# Substitutions in a minibinder against a Cajanus cajan polyprotein

The target is the retrovirus-related Pol polyprotein from transposon TNT 1-94-like beta-barrel domain-containing protein of Cajanus cajan.

Target sequence: MYESSQNTTYDDQWYLDSGATNHLTPDLSNLGSKSDYTGQEKITIGNGQVIGINHTGTSYFLTPMSSKIFTLKDLLHVPQATKNMLSVSKFCRDNKVYIEFHTHHCLVKSQDSKETLL

Starting binder: DFKKYFNYFEFFIRNMTMIPEEAFKKNEKKIEKILKRYAKKAREIYKKNPGTEEMFEEFFRLQKEMQKELRKAVQ

Computed backbone of the complex, before any changes:
């Protein structure tokens, strides 16, 4: 089963969006410390459709590849979204990391220490 | 084509285990013990076949195992 162009729901996987300003998920269970969204912003998706935000919250990402626990701040609950989407720029800013590109891979590094975290 | 450059980062993000903040804070000690144990296993996998398709296959399996254990821990 493949991507949103066929209007199907994906499983719990997360997808990168280098152009996105916010993280979003259709699944309310992904939010911790959730609160109602009281802002005026709406989400415009790839086909130009504008969809609403119901809640915001914070969650953590864990991987065995790193001792660092990554934070998703201000994760938006967008029930009409078809994928979990991670904003690369917000992820890097909120976690004080940057991405270093190499010929065959990339690394996630601490902005402060330059230590490789992933 | 930038697909090559995002190989590791996209893989890690797609396979990370997400824990809502409240569940994490309630179970912090248990979660940290699980993470440390799996981090040791991940280092062993990396040393064995660094950068290979075998490494990524083993990481995927390890991530799924950790996800299952973490989900049980926060129930």
């Amino acid at each position: 089963m493949y991507e949103s162009s066929q209007n199907t729901t994906y499983d719990d996987q997360w997808y990168l969006d280098s152009g996105a300003t916010n993280h979003l998920t259709p699944d309310l269970s992904n939010l911790g410390s959730k609160s109602d969204y009281t802002g005026q912003e709406k989400i415009t998706i790839g086909n130009g459709q504008v969809i609403g935000i119901n809640h915001t919250g914070t969650s953590y990402f864990l991987t065995p590849m790193s001792s660092k626990i990554f934070t998703l701040k201000d994760l938006l609950h967008v029930p009409q979204a078809t994928k979990n989407m991670l904003s690369v720029s917000k992820f890097c800013r909120d976690n004080k990391v940057y991405i270093e590109f190499h010929t065959h891979h990339c690394l996630v590094k601490s902005q402060d220490s330059k230590e490789t975290l992933l | 084509d930038f697909k090559k450059y995002f190989n590791y980062f996209e893989f890690f993000i797609r396979n990370m285990t997400m824990i809502p903040e409240e569940a994490f804070k309630k179970n912090e000690k248990k979660i940290e013990k699980i993470l440390k144990r799996y981090a040791k296993k991940a280092r062993e996998i990396y040393k064995k076949n660094p950068g290979t398709e075998e490494m990524f296959e083993e990481f995927f399996r390890l991530q799924k195992e950790m996800q299952k254990e973490l989900r049980k821990a926060v129930q």

All structures and binding changes described here are computed predictions rather than measurements.

## Arg14Phe/Phe24Val

Arg14Phe/Phe24Val is predicted to diminish binding relative to the starting binder, the first template (the best design so far). In the template, Arg14 only grazes the target, while Phe24 rests on target Tyr60 and Ile69. The variant cannot be placed reliably, so its contacts offer no explanation.

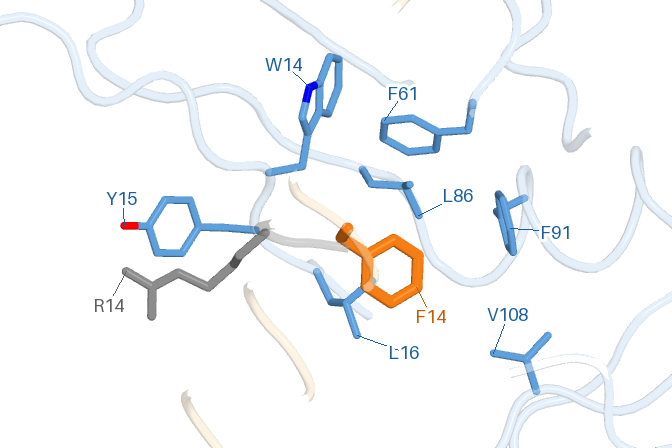
Arg14Phe near target Trp14 and Tyr15, with the old side chain gray, the new one orange and target residues blue. Only one of the repeated predictions is pictured each time, with dashes for its possible hydrogen bonds; some don't hold up in repeat predictions, and the text doesn't count them.

## Met16Val

Met16Val leaves predicted binding about the same and is not kept. This binder loop residue still meets target Phe61, but exchanges Thr63 and Phe70 for Trp14 and Leu62. The new hydrophobic contacts may offset those lost.

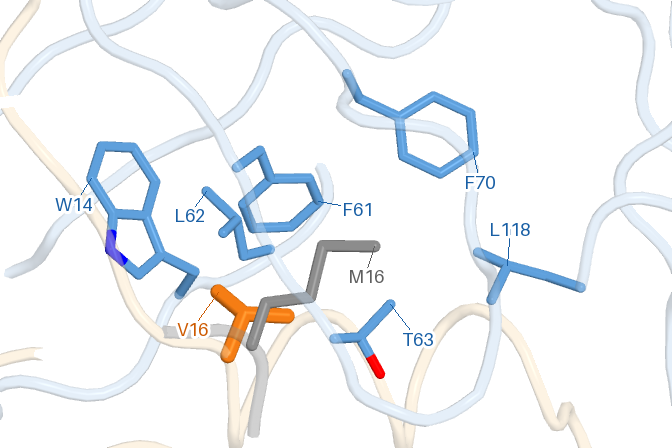
Met16Val among target Trp14, Phe61, Leu62, Thr63 and Phe70.

## Phe59Leu

With Phe59Leu, predicted binding scarcely changes, and the template stays. Either side chain reaches target Met65 from the binder's third helix, suggesting that this contact needs no aromatic ring.

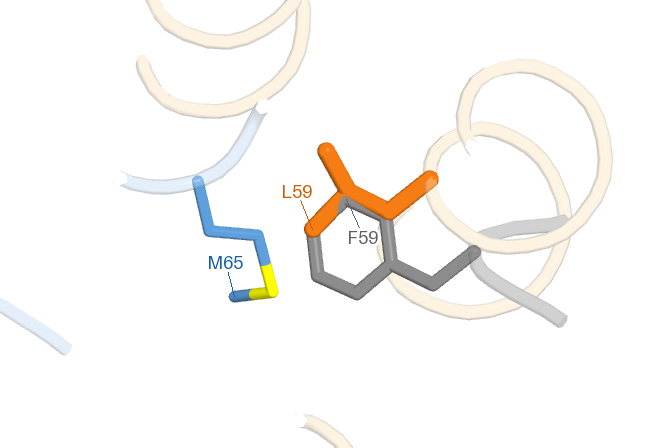
Phe59Leu beside target Met65.

## Met16Leu/Met18Val

Met16Leu/Met18Val is predicted to be roughly neutral and is set aside. In the binder's loop, Leu16 keeps target Phe61 and trades Thr63 and Phe70 for Trp14. Binder Val18 keeps target Trp14 and gains Leu72, but loses Asn30, Ser59 and Phe61. This patch appears to accept several hydrophobic shapes.

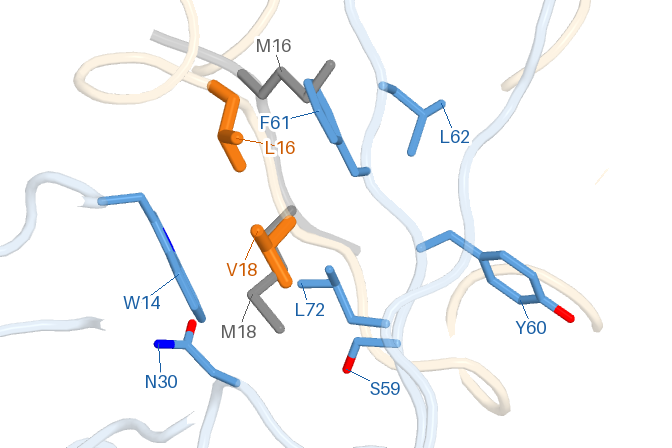
Met16Leu/Met18Val with target Trp14, Phe61 and Leu72.

## Phe24Ala

Diminished binding is predicted for Phe24Ala. From the binder's second helix, phenylalanine spans target Tyr60 and Ile69, whereas alanine reaches only Tyr60. Removing the ring probably leaves this hydrophobic surface poorly covered.

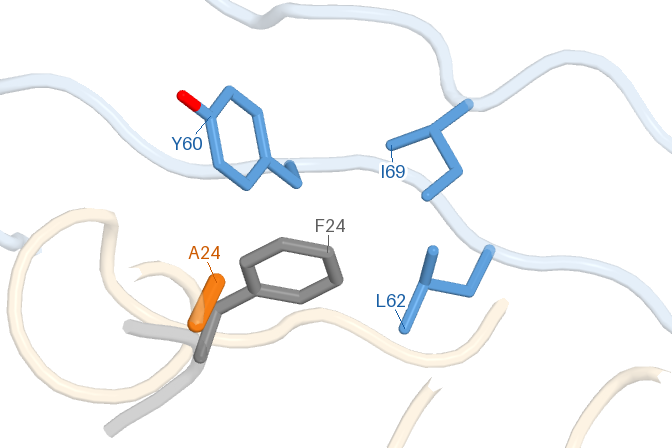
Phe24Ala opposite target Tyr60, Leu62 and Ile69.

## Ile19Thr/Phe59Ile

Ile19Thr/Phe59Ile is predicted to diminish binding greatly. Binder Ile19 forms a backbone hydrogen bond with target Tyr60 and lies against Leu62, while binder Phe59 covers target Met65. A smaller, polar threonine may suit that loop site poorly, but the variant's placement is uncertain and neither substitution is tested alone.

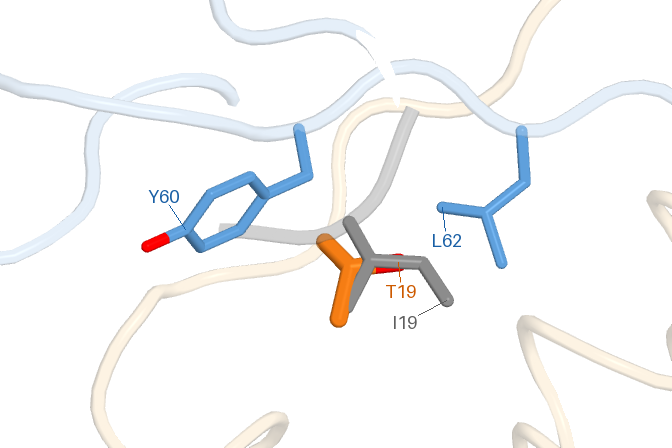
Ile19Thr laid onto the template's pose, beside target Tyr60 and Leu62.

## Tyr5Pro/Phe12Ile

Together, Tyr5Pro/Phe12Ile are predicted to boost binding, and both enter the template. In the binder's first helix, Ile12 preserves phenylalanine's contacts with target Met65 and Leu118 and adds Thr63. Binder Tyr5 only brushes the target, and Pro5 makes no lasting contact. Better helix packing or a stiffer preceding loop could be responsible.

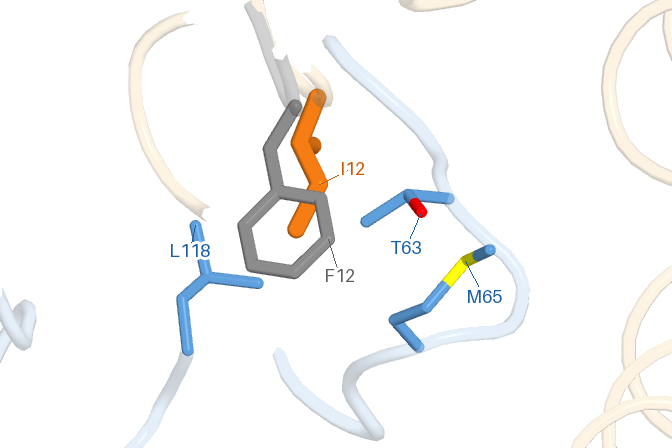
Phe12Ile with target Thr63, Met65 and Leu118.

## Ile13Met/Pro20Met

For Ile13Met/Pro20Met, the prediction is sharply diminished binding. Binder Ile13 sits against target Trp14, Leu16, Phe61 and Leu86, and binder Pro20 against target Asn30 and Leu31. Flexible methionines might loosen both sites, though no dependable model of the complex supports this.

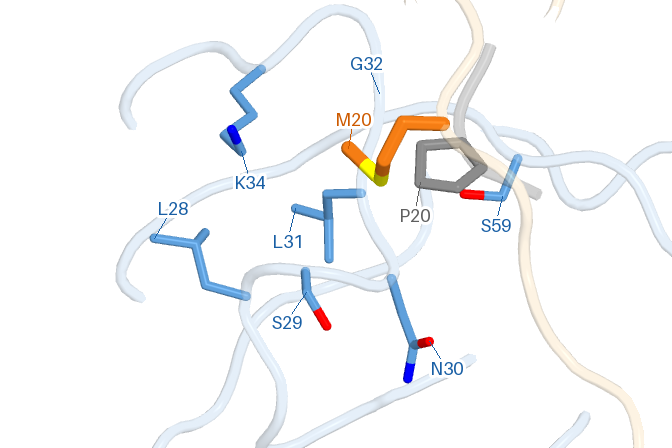
Pro20Met laid onto the template's pose, near target Asn30, Leu31 and Gly32.

## Phe59Tyr/Gln63Arg

Phe59Tyr/Gln63Arg is predicted to diminish binding. In the binder's third helix, Tyr59 retains target Met65, adds Pro64 and hydrogen-bonds to Thr63. Binder Arg63 exchanges glutamine's contacts with target Thr63 and Pro64 for a salt bridge to Asp12. These polar interactions may not repay the cost of shedding water.

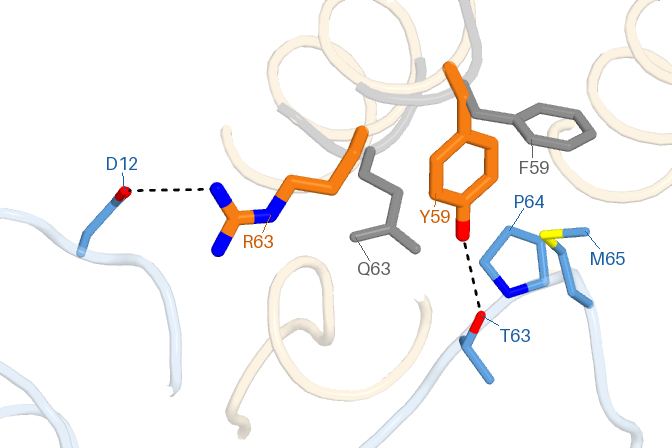
Phe59Tyr/Gln63Arg near target Asp12, Thr63, Pro64 and Met65, with the template laid onto the new pose.

## Ile13Met/Arg14Ile

Binding is expected to diminish with Ile13Met/Arg14Ile. In the binder's first helix, Met13 gains target Phe91 but loses Trp14 and Phe61. Binder Ile14 still meets target Gln13, yet lacks arginine's backbone hydrogen bond to Trp14. A looser hold on that tryptophan is a plausible cause, involving either substitution.

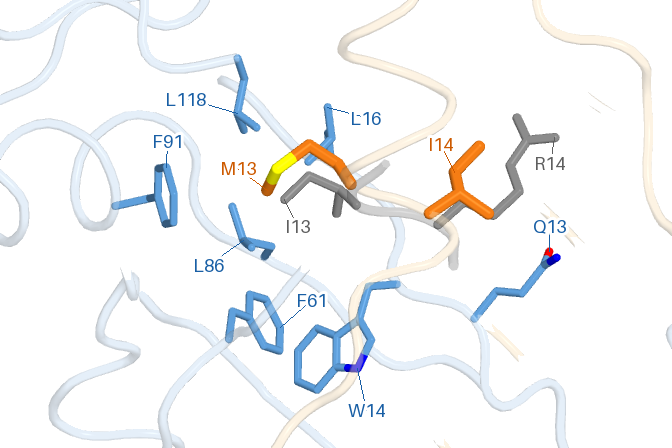
Ile13Met/Arg14Ile with target Gln13, Trp14, Phe61 and Phe91.

## Ile13Leu

Ile13Leu is predicted to boost binding and joins the template. Leucine keeps target Trp14 and Leu16, gives up Phe61 and Leu86, and gains a backbone hydrogen bond with Trp14. Moving the side-chain branch away from the backbone may favor both the helix and this bond.

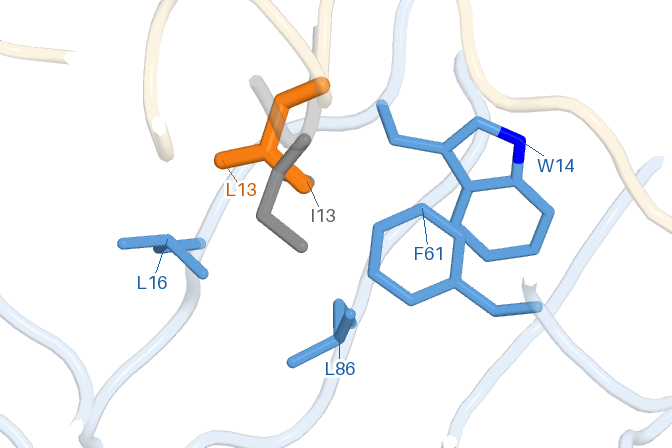
Ile13Leu among target Trp14, Leu16, Phe61 and Leu86.

## Pro5Tyr/Asn15Arg

Pro5Tyr/Asn15Arg greatly diminishes predicted binding. Neither binder loop position holds a persistent target contact before or after, so direct contacts do not explain the result. Elsewhere, binder Phe11 leaves target Met65, and binder Glu21 loses its hydrogen bond to target Tyr60.

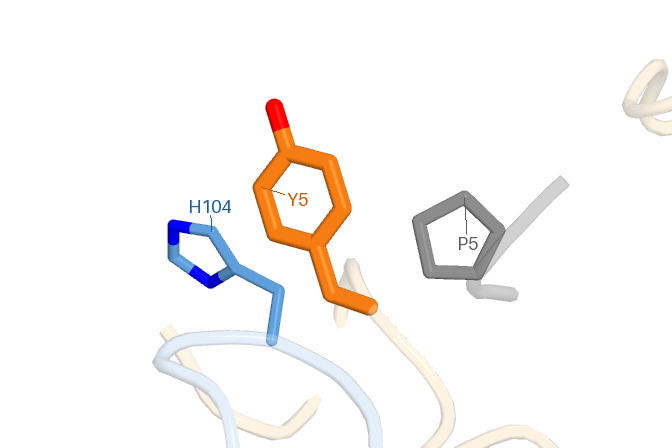
Pro5Tyr near target His104, with the template laid onto the new pose.

## Leu35Lys

A boost in binding is predicted for Leu35Lys, which is carried forward. From the binder's second helix, leucine touches only target Ile69. Lysine keeps that contact, adds target Leu62 and Ser67, and hydrogen-bonds to the Ser67 backbone. Its long aliphatic stem probably supplies packing while its amine reaches a carbonyl.

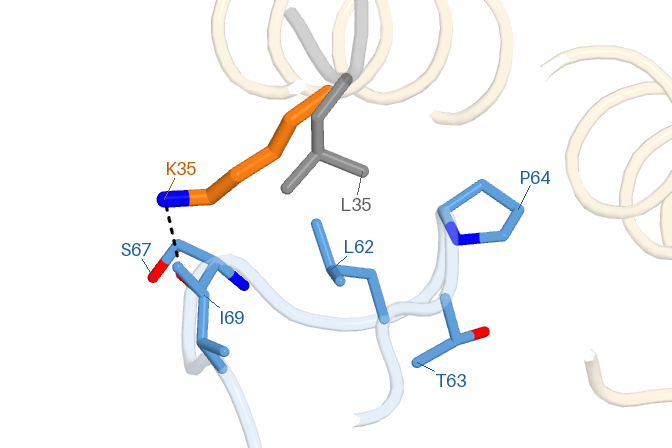
Leu35Lys beside target Leu62, Ser67 and Ile69.

## Glu21Arg/Met66Val

Glu21Arg/Met66Val is predicted to diminish binding severely. Binder Glu21 hydrogen-bonds to target Tyr60 and, backbone to backbone, to Thr58, whereas arginine merely leans on Tyr60. In the binder's third helix, Met66 covers target Leu62, Thr63 and Pro64, but valine reaches only Pro64. Either loss could matter.

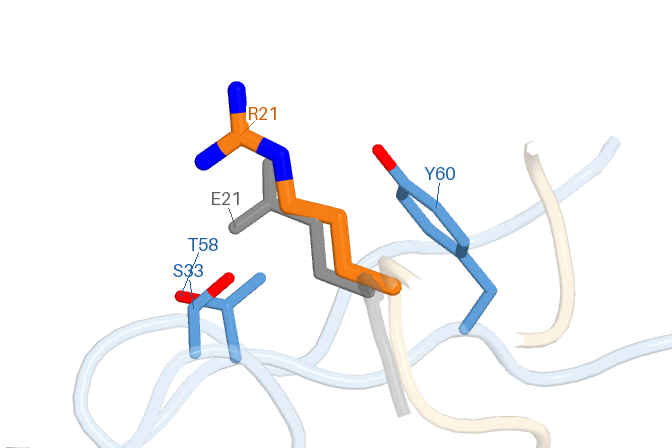
Glu21Arg with target Ser33, Thr58 and Tyr60.

## Asn7Asp/Phe9Met

Predicted binding diminishes steeply with Asn7Asp/Phe9Met. Binder position 7 is peripheral in both forms. Binder Phe9, however, nestles among target Leu16, Phe91, Cys106, Val108 and Leu118, while methionine meets only Ile99 and Val108. Poorer filling of this hydrophobic pocket is a likely cause, although the added charge may contribute.

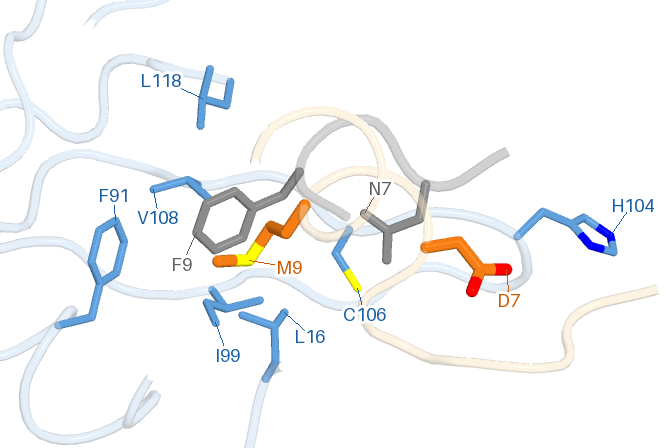
Asn7Asp/Phe9Met with target Leu16, Phe91, Ile99, His104 and Val108.

## Phe24Tyr

Phe24Tyr is predicted to diminish binding greatly. The ring still lies on target Tyr60 and Ile69, so its partners alone do not explain the drop. The hydroxyl may be costly to bury or may shift the second helix, where binder Ile31 loses target Leu62.

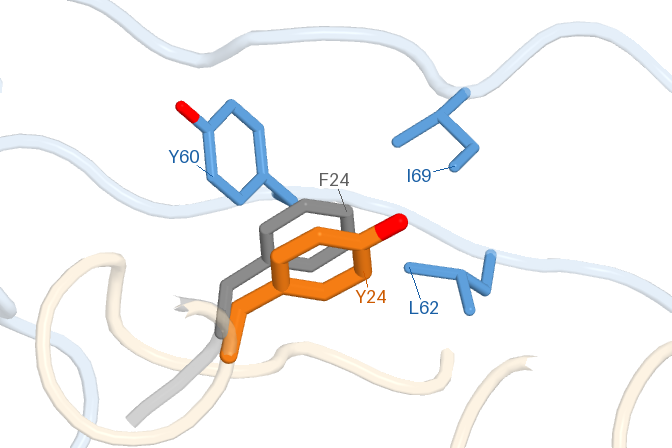
Phe24Tyr against target Tyr60, Leu62 and Ile69.

## Met16Asp

With Met16Asp, binding is expected to diminish sharply. Methionine in this template contacts target Trp14 and Phe61, whereas aspartate only skims Leu62. Since valine and leucine are tolerated in earlier variants, the likely problem is a charge beside these aromatic rings.

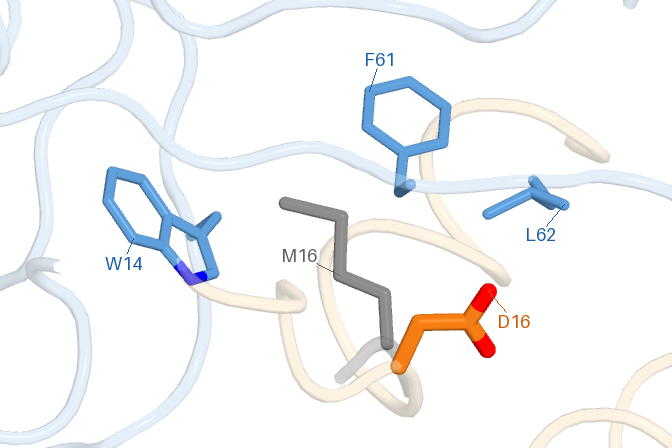
Met16Asp near target Trp14, Phe61 and Leu62.

## Lys3Leu/Arg14Tyr

Lys3Leu/Arg14Tyr is predicted to diminish binding by a wide margin. Binder position 3 has no stable contact either way, and position 14 keeps target Gln13, leaving no local explanation. Removing positive charges may act indirectly, as binder Tyr8, Met18 and Ile31 all lose packing.

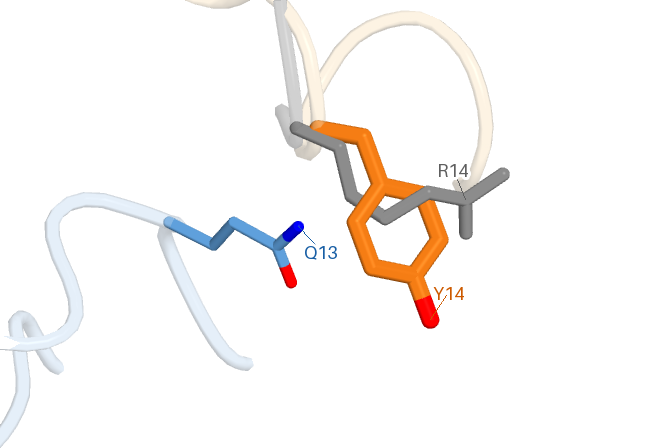
Arg14Tyr beside target Gln13.

## Tyr5Pro/Phe12Ile/Ile13Leu/Leu35Lys

The best design combines these substitutions, which are predicted to boost binding greatly over the start, with a confidently modelled interface.

Final sequence: DFKKPFNYFEFILRNMTMIPEEAFKKNEKKIEKIKKRYAKKAREIYKKNPGTEEMFEEFFRLQKEMQKELRKAVQ

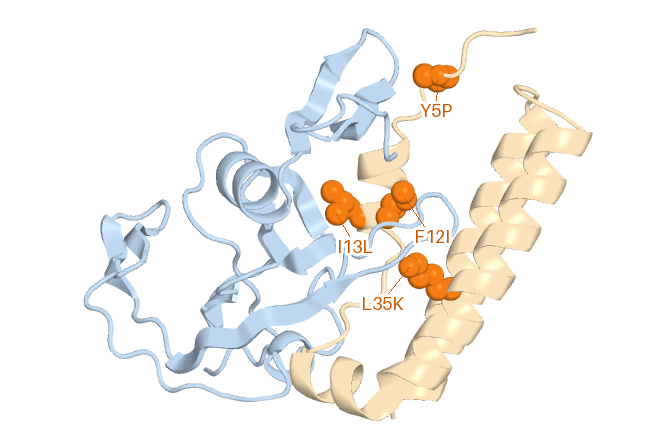
The final complex, with the target pale blue, the binder pale orange and the substituted side chains as orange spheres.

The predictions favor a hydrophobic face on the binder's first helix: Phe9 in the pocket around target Phe91, Ile12 against target Thr63 and Leu118, and Leu13 pairing its backbone with target Trp14. In the following binder loop, positions 16 and 18 accept several nonpolar shapes, while Ile19 bonds to the backbone of target Tyr60.

In the binder's second helix, they favor Glu21 for hydrogen bonding, an unmodified phenyl ring at 24, and Lys35 reaching the backbone of target Ser67. The third helix covers the target's Leu62 to Met65 loop using Met66 and, at 59, phenylalanine or leucine.

The predictions argue most directly against aspartate at binder position 16 and alanine or tyrosine at 24. Paired variants, with less certain attribution, also disfavor methionine at 9 or 13, hydrophobic or aromatic replacements for Arg14, threonine at 19, arginine at 21 and valine at 66.